Edits to a nanobody designed against an ASCH domain-containing protein

The target was an ASCH domain-containing protein with the sequence: MLYFAAVRRIARMGSMQPELSWPFEGEVFPQGLLAVVQKTVSAGEFPALTVIHDDEGDWLVSDGVHDPNDGASKLRHLHHVVDLDPSLARLATMPPGHVAWRATRYDVWTIEEWTYPDE

The starting binder was a nanobody, numbered sequentially along its chain: QVQLVESGGGMVQPGGSLRLSCAASGFTRNLRFMSWVRRAPGKGPEWVSYIIEYWNVIDYADSVKGRFTISRDNAKNTLYLQMNSLKPEDTALYYCARRRISTDDIGAGIWGQGTQVTVSS

The predicted pose of the binder on its target:
Amino acid sequence: MLYFAAVRRIARMGSMQPELSWPFEGEVFPQGLLAVVQKTVSAGEFPALTVIHDDEGDWLVSDGVHDPNDGASKLRHLHHVVDLDPSLARLATMPPGHVAWRATRYDVWTIEEWTYPDE
Amino acid sequence: QVQLVESGGGMVQPGGSLRLSCAASGFTRNLRFMSWVRRAPGKGPEWVSYIIEYWNVIDYADSVKGRFTISRDNAKNTLYLQMNSLKPEDTALYYCARRRISTDDIGAGIWGQGTQVTVSS
Repeated sequence: MLYFAAVRRIARMGSMQPELSWPFEGEVFPQGLLAVVQKTVSAGEFPALTVIHDDEGDWLVSDGVHDPNDGASKLRHLHHVVDLDPSLARLATMPPGHVAWRATRYDVWTIEEWTYPDE
Repeated sequence: QVQLVESGGGMVQPGGSLRLSCAASGFTRNLRFMSWVRRAPGKGPEWVSYIIEYWNVIDYADSVKGRFTISRDNAKNTLYLQMNSLKPEDTALYYCARRRISTDDIGAGIWGQGTQVTVSS
């Protein structure tokens, strides 16, 4: 009883922000939305060439060229990436469980179903 | 029933070390985003460290960088926090938490009951 009550009390200190849940109001990425962003993209060194909207509603952005597992990715507000490259804005309507990829920043996005490896 | 259970807290002198554990059970999926959050007496929650498994993302609050190390054992569904060079200001109730990446609300998600860490001479 006390353990469960304490856990529920602590868990309720934070709340889900409905405006951060897909589908997004106005079909735009919310200002408060965080994503995992590869350093090359957030630094403006390479364009975003791969964008993942995973099955839990989280977002990941990479340059599609360098290995994102090299420890260079960080949590960033996604709107900063969209400010650097407005072509990402249309991906706000991409449903969960999908990836968008393109060969260059000037190509249209190809969108397809996606899931994590080993799941 | 989804549970996170912290352990490994205790009393230690300044400069000492502790290793916290967080056992996860009842989850049907791998826990990709896990974190340690602490609450000092009379203060709100403070983010300590997080780990995101897919892209090997690990980060720390500036106040603990170089002293604390987060790690994970997926076979045991257990999260760890190795705390070295402990200071009195590290005194807090330490929680592990699972949350969505997409929110910046530190209190969001599923939390354990916490384990007390007390650093004093």

All structures and binding effects were predicted computationally, and none was measured.

Design 1 modified the binder through I101→M, S102→R and G107→L, and its predicted affinity rose. With these CDR3 edits the pose shifted. M101 kept the isoleucine's packing against target V36, D58 and L75, added L34 and A35, and took over the backbone hydrogen bond to target L34 from S102. R102 lay against target L20, L107 reached target I10, and binder D104 gained hydrogen bonds to target G32 and H77. The longer, flexible methionine may have suited this largely hydrophobic surface, although no edit was tested alone. This design became the current lead.

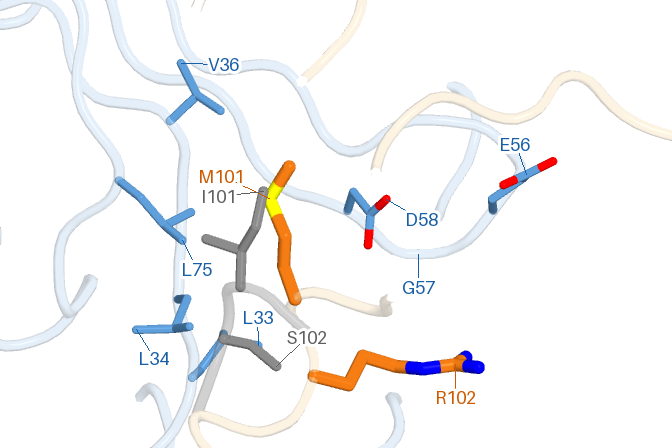
I101→M and S102→R near target L34, V36, D58 and L75, with old side chains in gray, new ones in orange and target residues in blue. Each close-up shows one of several predicted models, with close polar atoms joined by dashes; the text counts only contacts that most of the models share.

In design 2, V57→H and R102→Y made the predicted interaction much weaker relative to the current lead. No reliable bound arrangement emerged. V57 in CDR2 had rested against target S73, and R102 against target L20. Rigid aromatic rings may have fitted poorly at either site.

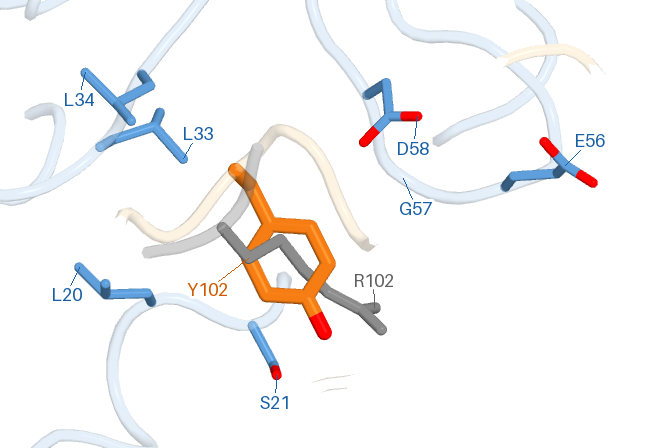
R102→Y with target L20, L33, E56 and D58.

Design 3 carried R98→Y and R102→V, and in silico its affinity was on par with the current lead. CDR3 position 98 lost its salt bridge to target E56. In a shifted pose, V102 settled against target L34, D58 and L75, taking over the L34 contacts from M101, while binder R32 paired with target E119. Gains and losses apparently balanced, and the edits were not kept.

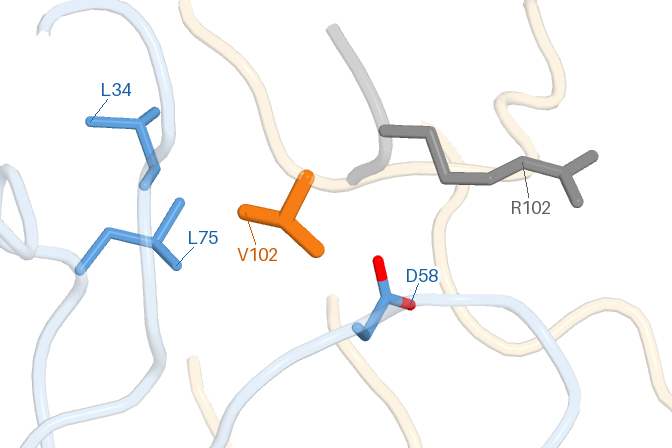
R102→V with target L34, D58 and L75, the old binder superposed on the new pose.

In design 4, the W55→H and D104→H variant, predicted engagement of the target waned sharply. The binder could not be placed with confidence. W55 in CDR2 had spanned target V36, L60, V61, S62, P68 and S73, a surface that the smaller, more polar histidine would probably cover poorly. The hydrogen bond from D104 to target H77 was also at risk, so either edit could have been responsible.

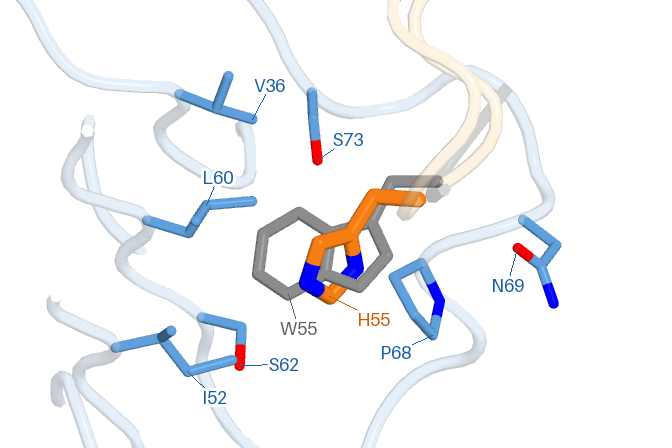
W55→H with target V36, L60, S62, P68 and S73.

With N30→S and R100→T, design 5 was predicted to hold the target more firmly. In CDR1, S30 formed a hydrogen bond to target E56, which the asparagine had only grazed. In CDR3, position 100 exchanged its contacts with target E56 for packing against E19, and in the shifted pose binder R102 gained a salt bridge to target D58. A shorter residue at 100 may have left R102 better access to this acidic region. This design became the current lead.

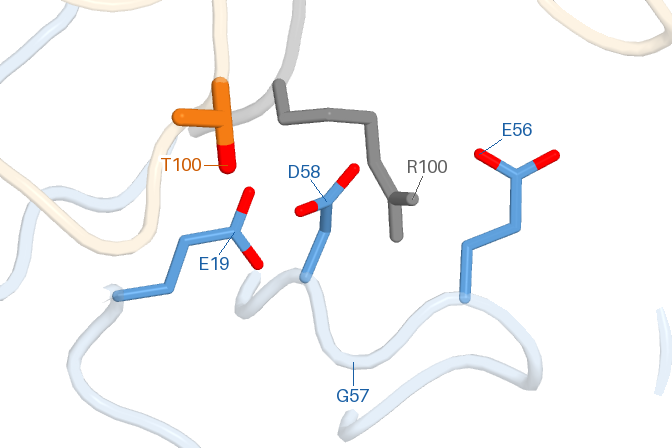
R100→T with target E19, E56, G57 and D58.

Design 6 altered CDR3 through T100→R, T103→M and G109→Q, and predicted affinity fell steeply. T100 had rested on target E19, T103 had lightly touched target L20, G32 and L34, and G109 had lacked a stable partner. All three edits added bulk and may have crowded the loop, but there was no dependable pose to confirm this.

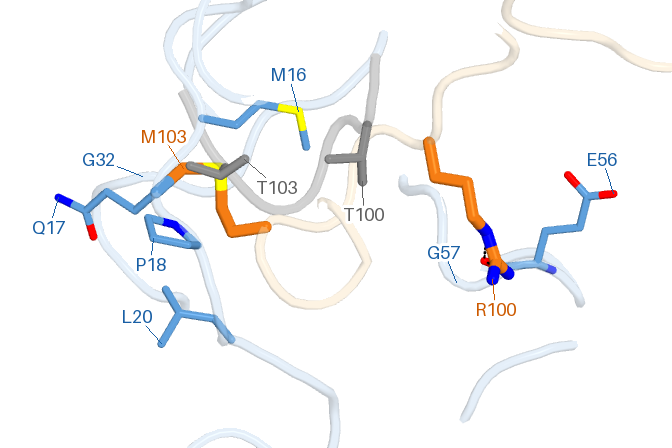
T103→M and T100→R with target Q17, L20, G32 and E56.

In design 7, S30→R, N56→R and D105→M left the modelled interaction far weaker than that of the current lead. R30 lost the serine's hydrogen bond to target E56, and M105 lost a faint contact with target Q17. R56 in CDR2 gained a hydrogen bond to the backbone of target N69, but binder W55 moved away from target V61 and S62 toward W114 and Y116. The new contacts apparently did not compensate for those displaced.

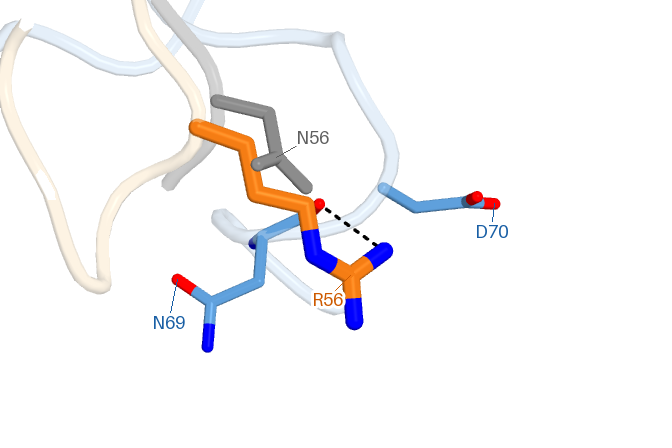
N56→R with target N69 and D70.

Design 8 introduced M101→R and A108→I, and its computed affinity declined greatly relative to the current lead. Its binding mode was unresolved. A108 had made no lasting contact, whereas M101 had been lodged among target L34, A35, V36, D58 and L75. Burying a charge among mostly nonpolar groups was probably costly even with D58 nearby, though I108 may also have disturbed the loop.

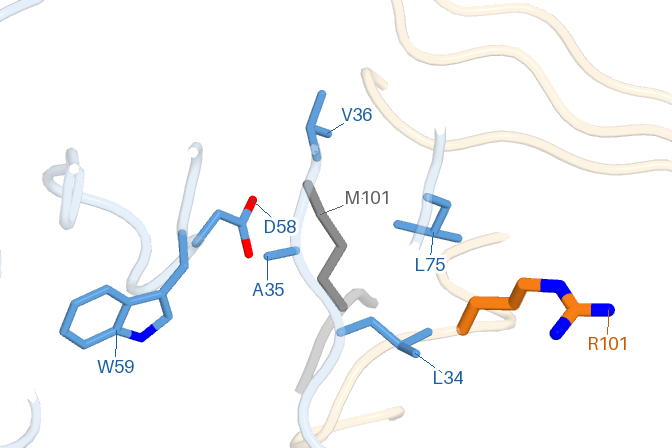
M101→R with target L34, V36, D58 and L75, the variant superposed on the earlier pose.

In design 9, the W55→F and R102→S variant, predicted engagement waned. Phenylalanine preserved much of the tryptophan's packing but lost target V61 and the backbone hydrogen bond to target N69. S102 still touched target E19 and L20, but lacked the arginine's salt bridges to E19 and D58 and its hydrogen bonds to L20 and E56. Both the smaller ring and the missing charge could have contributed.

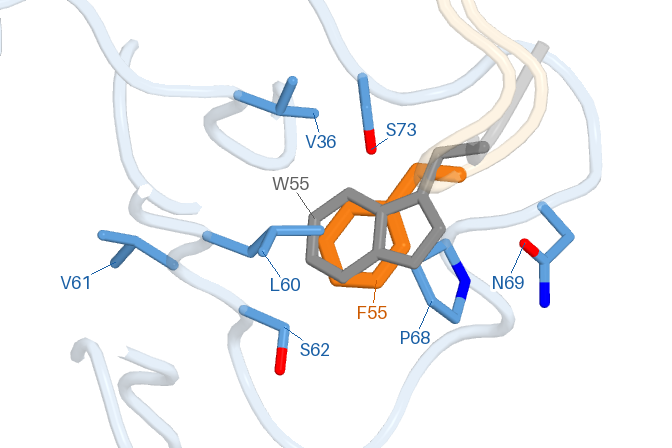
W55→F with target V36, L60, V61, P68 and N69.

With T100→V and L107→I, design 10 was expected to hold the target much less firmly. No trustworthy complex was obtained. T100 had lain against target E19, and L107 had only brushed target M13. Valine removes a hydroxyl beside an acidic residue, and isoleucine branches closer to the backbone, but the contacts did not explain so large an effect.

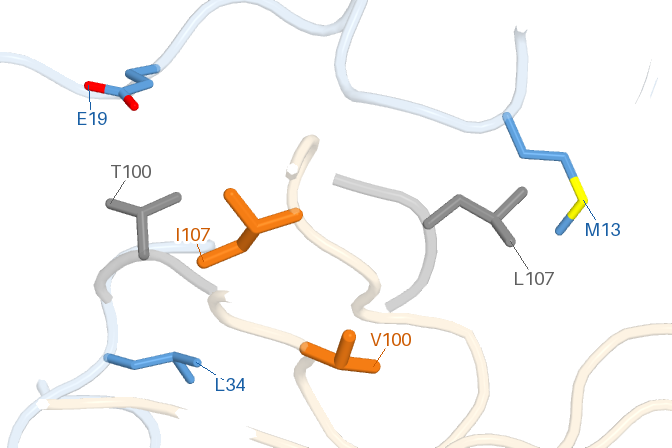
L107→I and T100→V with target M13, E19 and L34, the variant superposed on the earlier pose.

Design 11 changed CDR2 through Y50→V, Y54→F and W55→I, and predicted affinity dropped markedly. The binder's placement became uncertain. Y50 had packed against target L75 and hydrogen bonded to its backbone, Y54 had met target Y116, and W55 had covered the patch around target L60. Replacing two large aromatics with short, branched side chains probably removed much of this coverage.

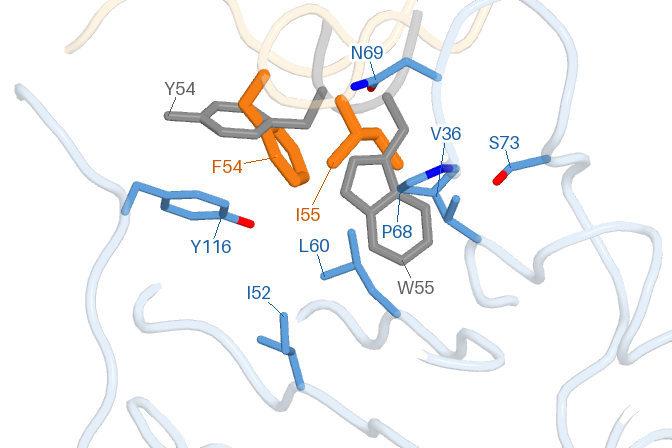
W55→I and Y54→F with target V36, L60, P68 and Y116.

Relative to the current lead, W55→E and D104→V in design 12 made the predicted interaction much weaker. No convincing pose was found. Glutamate offered a negative charge to the nonpolar side chains of target V36, L60 and P68, while valine could not reproduce the aspartate's hydrogen bond to target H77. Either mismatch might have sufficed.

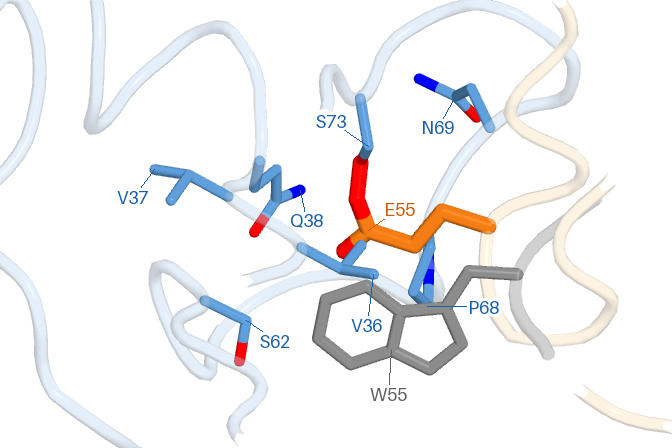
W55→E with target V36, S62, P68 and S73.

Design 13 combined M101→G and G109→D, and in silico its affinity fell far below that of the current lead. G101 retained only glancing contact with target L34 and L75, and D109 found no stable partner. The pose shifted, and binder W55 lost target V61, S62 and S73. Removing the methionine side chain plausibly left a gap and loosened CDR3, with effects reaching CDR2.

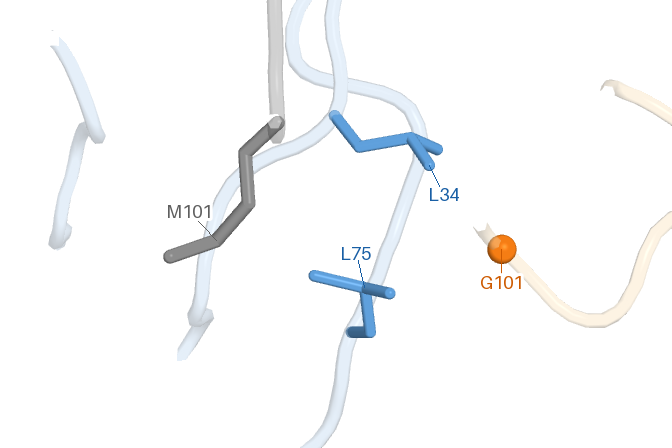
M101→G with target L34 and L75, the old binder superposed on the new pose.

In design 14, the M101→I and L107→G variant, modelled engagement diminished greatly. Both edits restored starting residues. I101 still met target A35, V36, D58 and L75 but lost L34, whose backbone hydrogen bond passed to binder R102. Both T100 and R102 stopped packing against target E19. This suggested that methionine helped position the loop, although the flexibility of G107, which lost a light contact with target M13, could also have mattered.

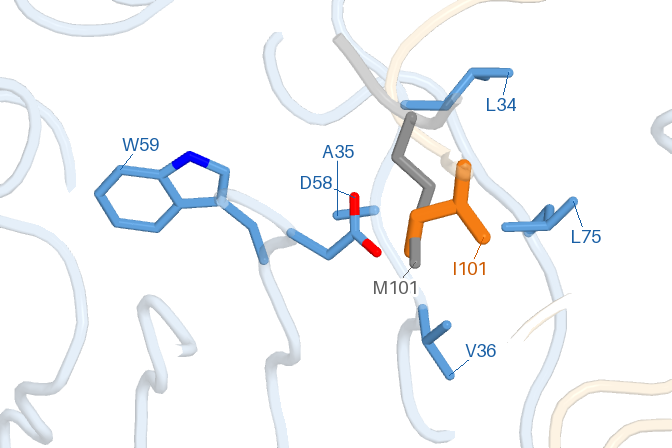
M101→I with target L34, A35, V36, D58 and L75.

With M101→I and R102→L, design 15 was predicted to grip the target far less firmly. L102 occupied the methionine's former site against target L34, D58 and L75, while I101 moved to target M16. The arginine's salt bridges to target E19 and D58 disappeared. Refilling the hydrophobic site from the neighboring position apparently could not make up for the lost contacts.

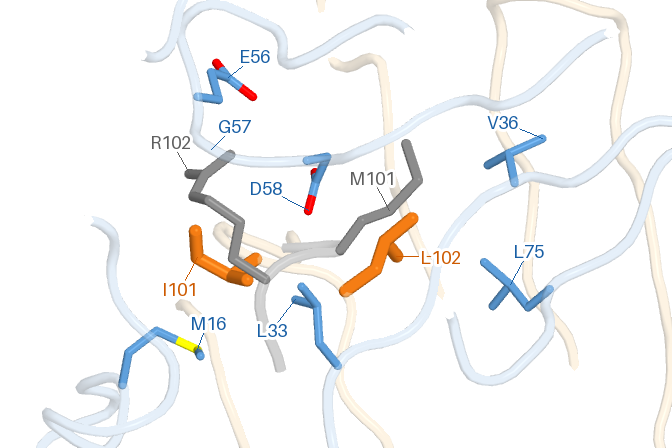
R102→L and M101→I with target M16, V36, D58 and L75, the old binder superposed on the new pose.

Design 16 modified the binder through E53→S and R98→I, and its predicted affinity rose substantially. CDR2 position 53 had no persistent target contact before or after, and position 98 merely lost a marginal one with target E56. In the shifted pose, binder Y54 gained packing against target W114 and P117, and W55 formed a backbone hydrogen bond with target D70. Some contacts were lost, including a salt bridge from binder R32 to target D54. Direct contacts at the edited sites did not explain the gain, which may have reflected reshaped loops or the removal of a glutamate near an acidic target. This design became the current lead.

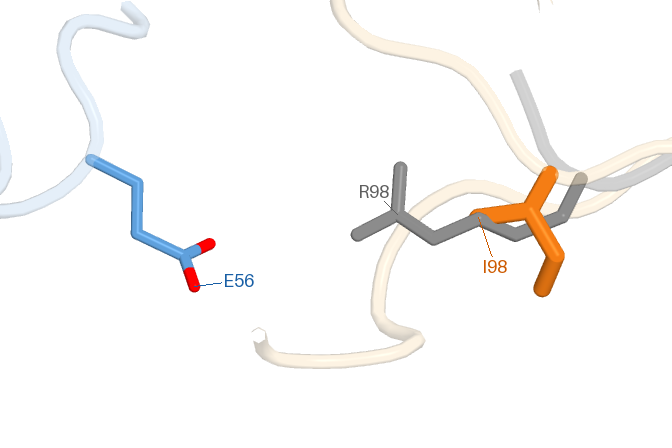
R98→I with target E56.

In design 17, S30→H and W55→E made the computed interaction far weaker relative to the current lead. The complex could not be modelled reliably. S30 had hydrogen bonded to target E56, and W55 had covered target V36, L60, S62, P68 and N69. The result echoed design 12 and was consistent with a need for tryptophan at 55, although histidine may also have been too large at 30.

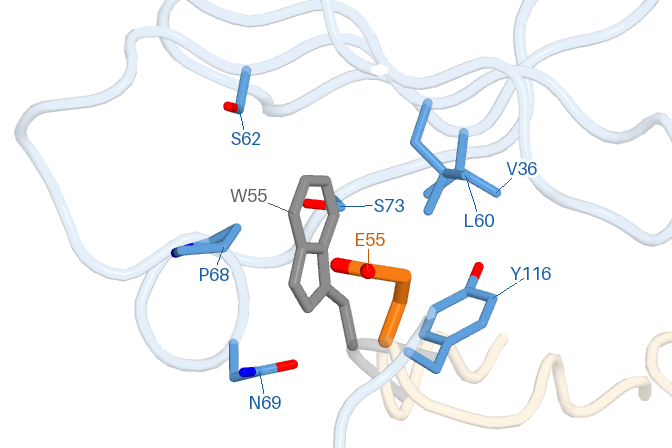
W55→E with target V36, L60, P68 and N69.

In design 18, the R32→W, D104→S and G109→T variant, predicted engagement waned severely. No well-defined pose remained. Tryptophan could not preserve the salt bridge from R32 in CDR1 to target E56, and serine may have been too short to bond with target H77 as D104 had. T109 also added bulk where glycine had skimmed target G14 and S15. These effects could not be separated.

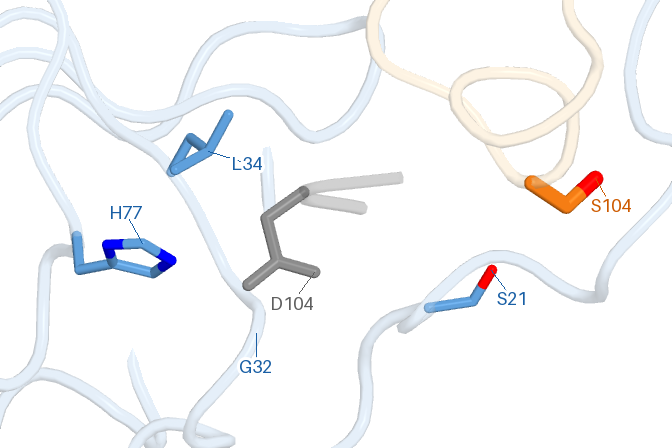
D104→S with target G32, L34 and H77, the variant superposed on the earlier pose.

With Y50→N and I52→R, design 19 was expected to hold the target much less firmly. Binder R52 stayed against target V36 and gained salt bridges to D54 and D58 and a hydrogen bond to Y116. However, N50 scarcely reached target L75, and binder W55 and N56 lost their hydrogen bonds to target D70 as the pose shifted. The new ion pairs apparently did not repay the lost tyrosine contacts and the disturbance of CDR2.

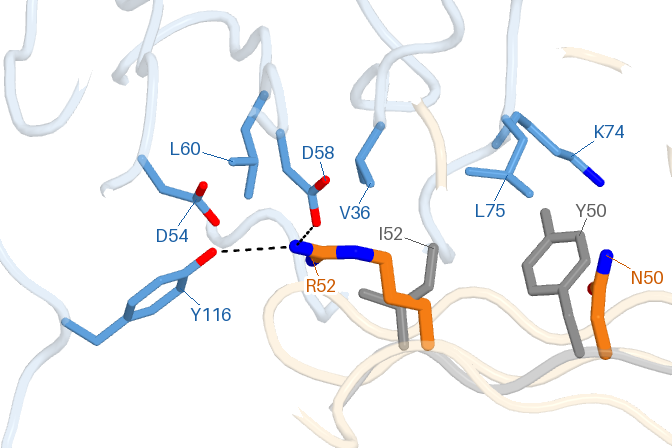
Binder I52→R and Y50→N with target V36, D54, D58, L75 and Y116.

Design 16 was the best overall, with a confidently modelled interface and predicted binding far stronger than that of the starting nanobody. It carried N30→S, E53→S, R98→I, R100→T, I101→M, S102→R and G107→L.

Its sequence was: QVQLVESGGGMVQPGGSLRLSCAASGFTRSLRFMSWVRRAPGKGPEWVSYIISYWNVIDYADSVKGRFTISRDNAKNTLYLQMNSLKPEDTALYYCAIRTMRTDDILAGIWGQGTQVTVSS

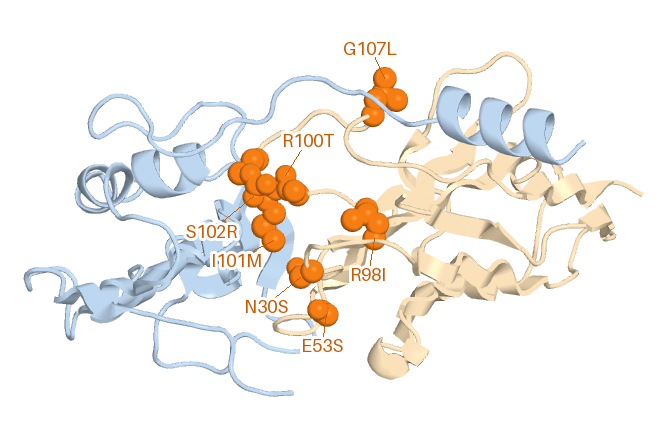
The final complex, with the target in pale blue, the binder in pale orange and side chains that differ from the start as orange spheres.

Taken together, the predictions favored a hydrophobic center with polar contacts around it, although edits were always made in groups and individual roles remained inferences. The center called for a large aromatic at binder position 55, with tryptophan covering target V36, L60 and P68, and a flexible nonpolar chain at 101, with methionine against target L34, A35, V36 and L75. Binder Y50 on target L75, and binder Y54 on target W114, Y116 and P117, extended this surface.

Around the center, the favored binder met target E19, E56 and D58 with arginines at 32 and 102 and small hydroxyl-bearing residues at 30 and 100. It kept aspartate at 104 for target H77 and leucine at 107 beside target S15, and had uncharged residues at 53 and 98. The predictions disfavored designs that shrank or charged positions 55 or 101, replaced Y50 or D104, enlarged S30, or removed R102 once its salt bridges had formed. Added salt bridges and hydrogen bonds were no guarantee of stronger predicted binding when they came at the cost of established packing.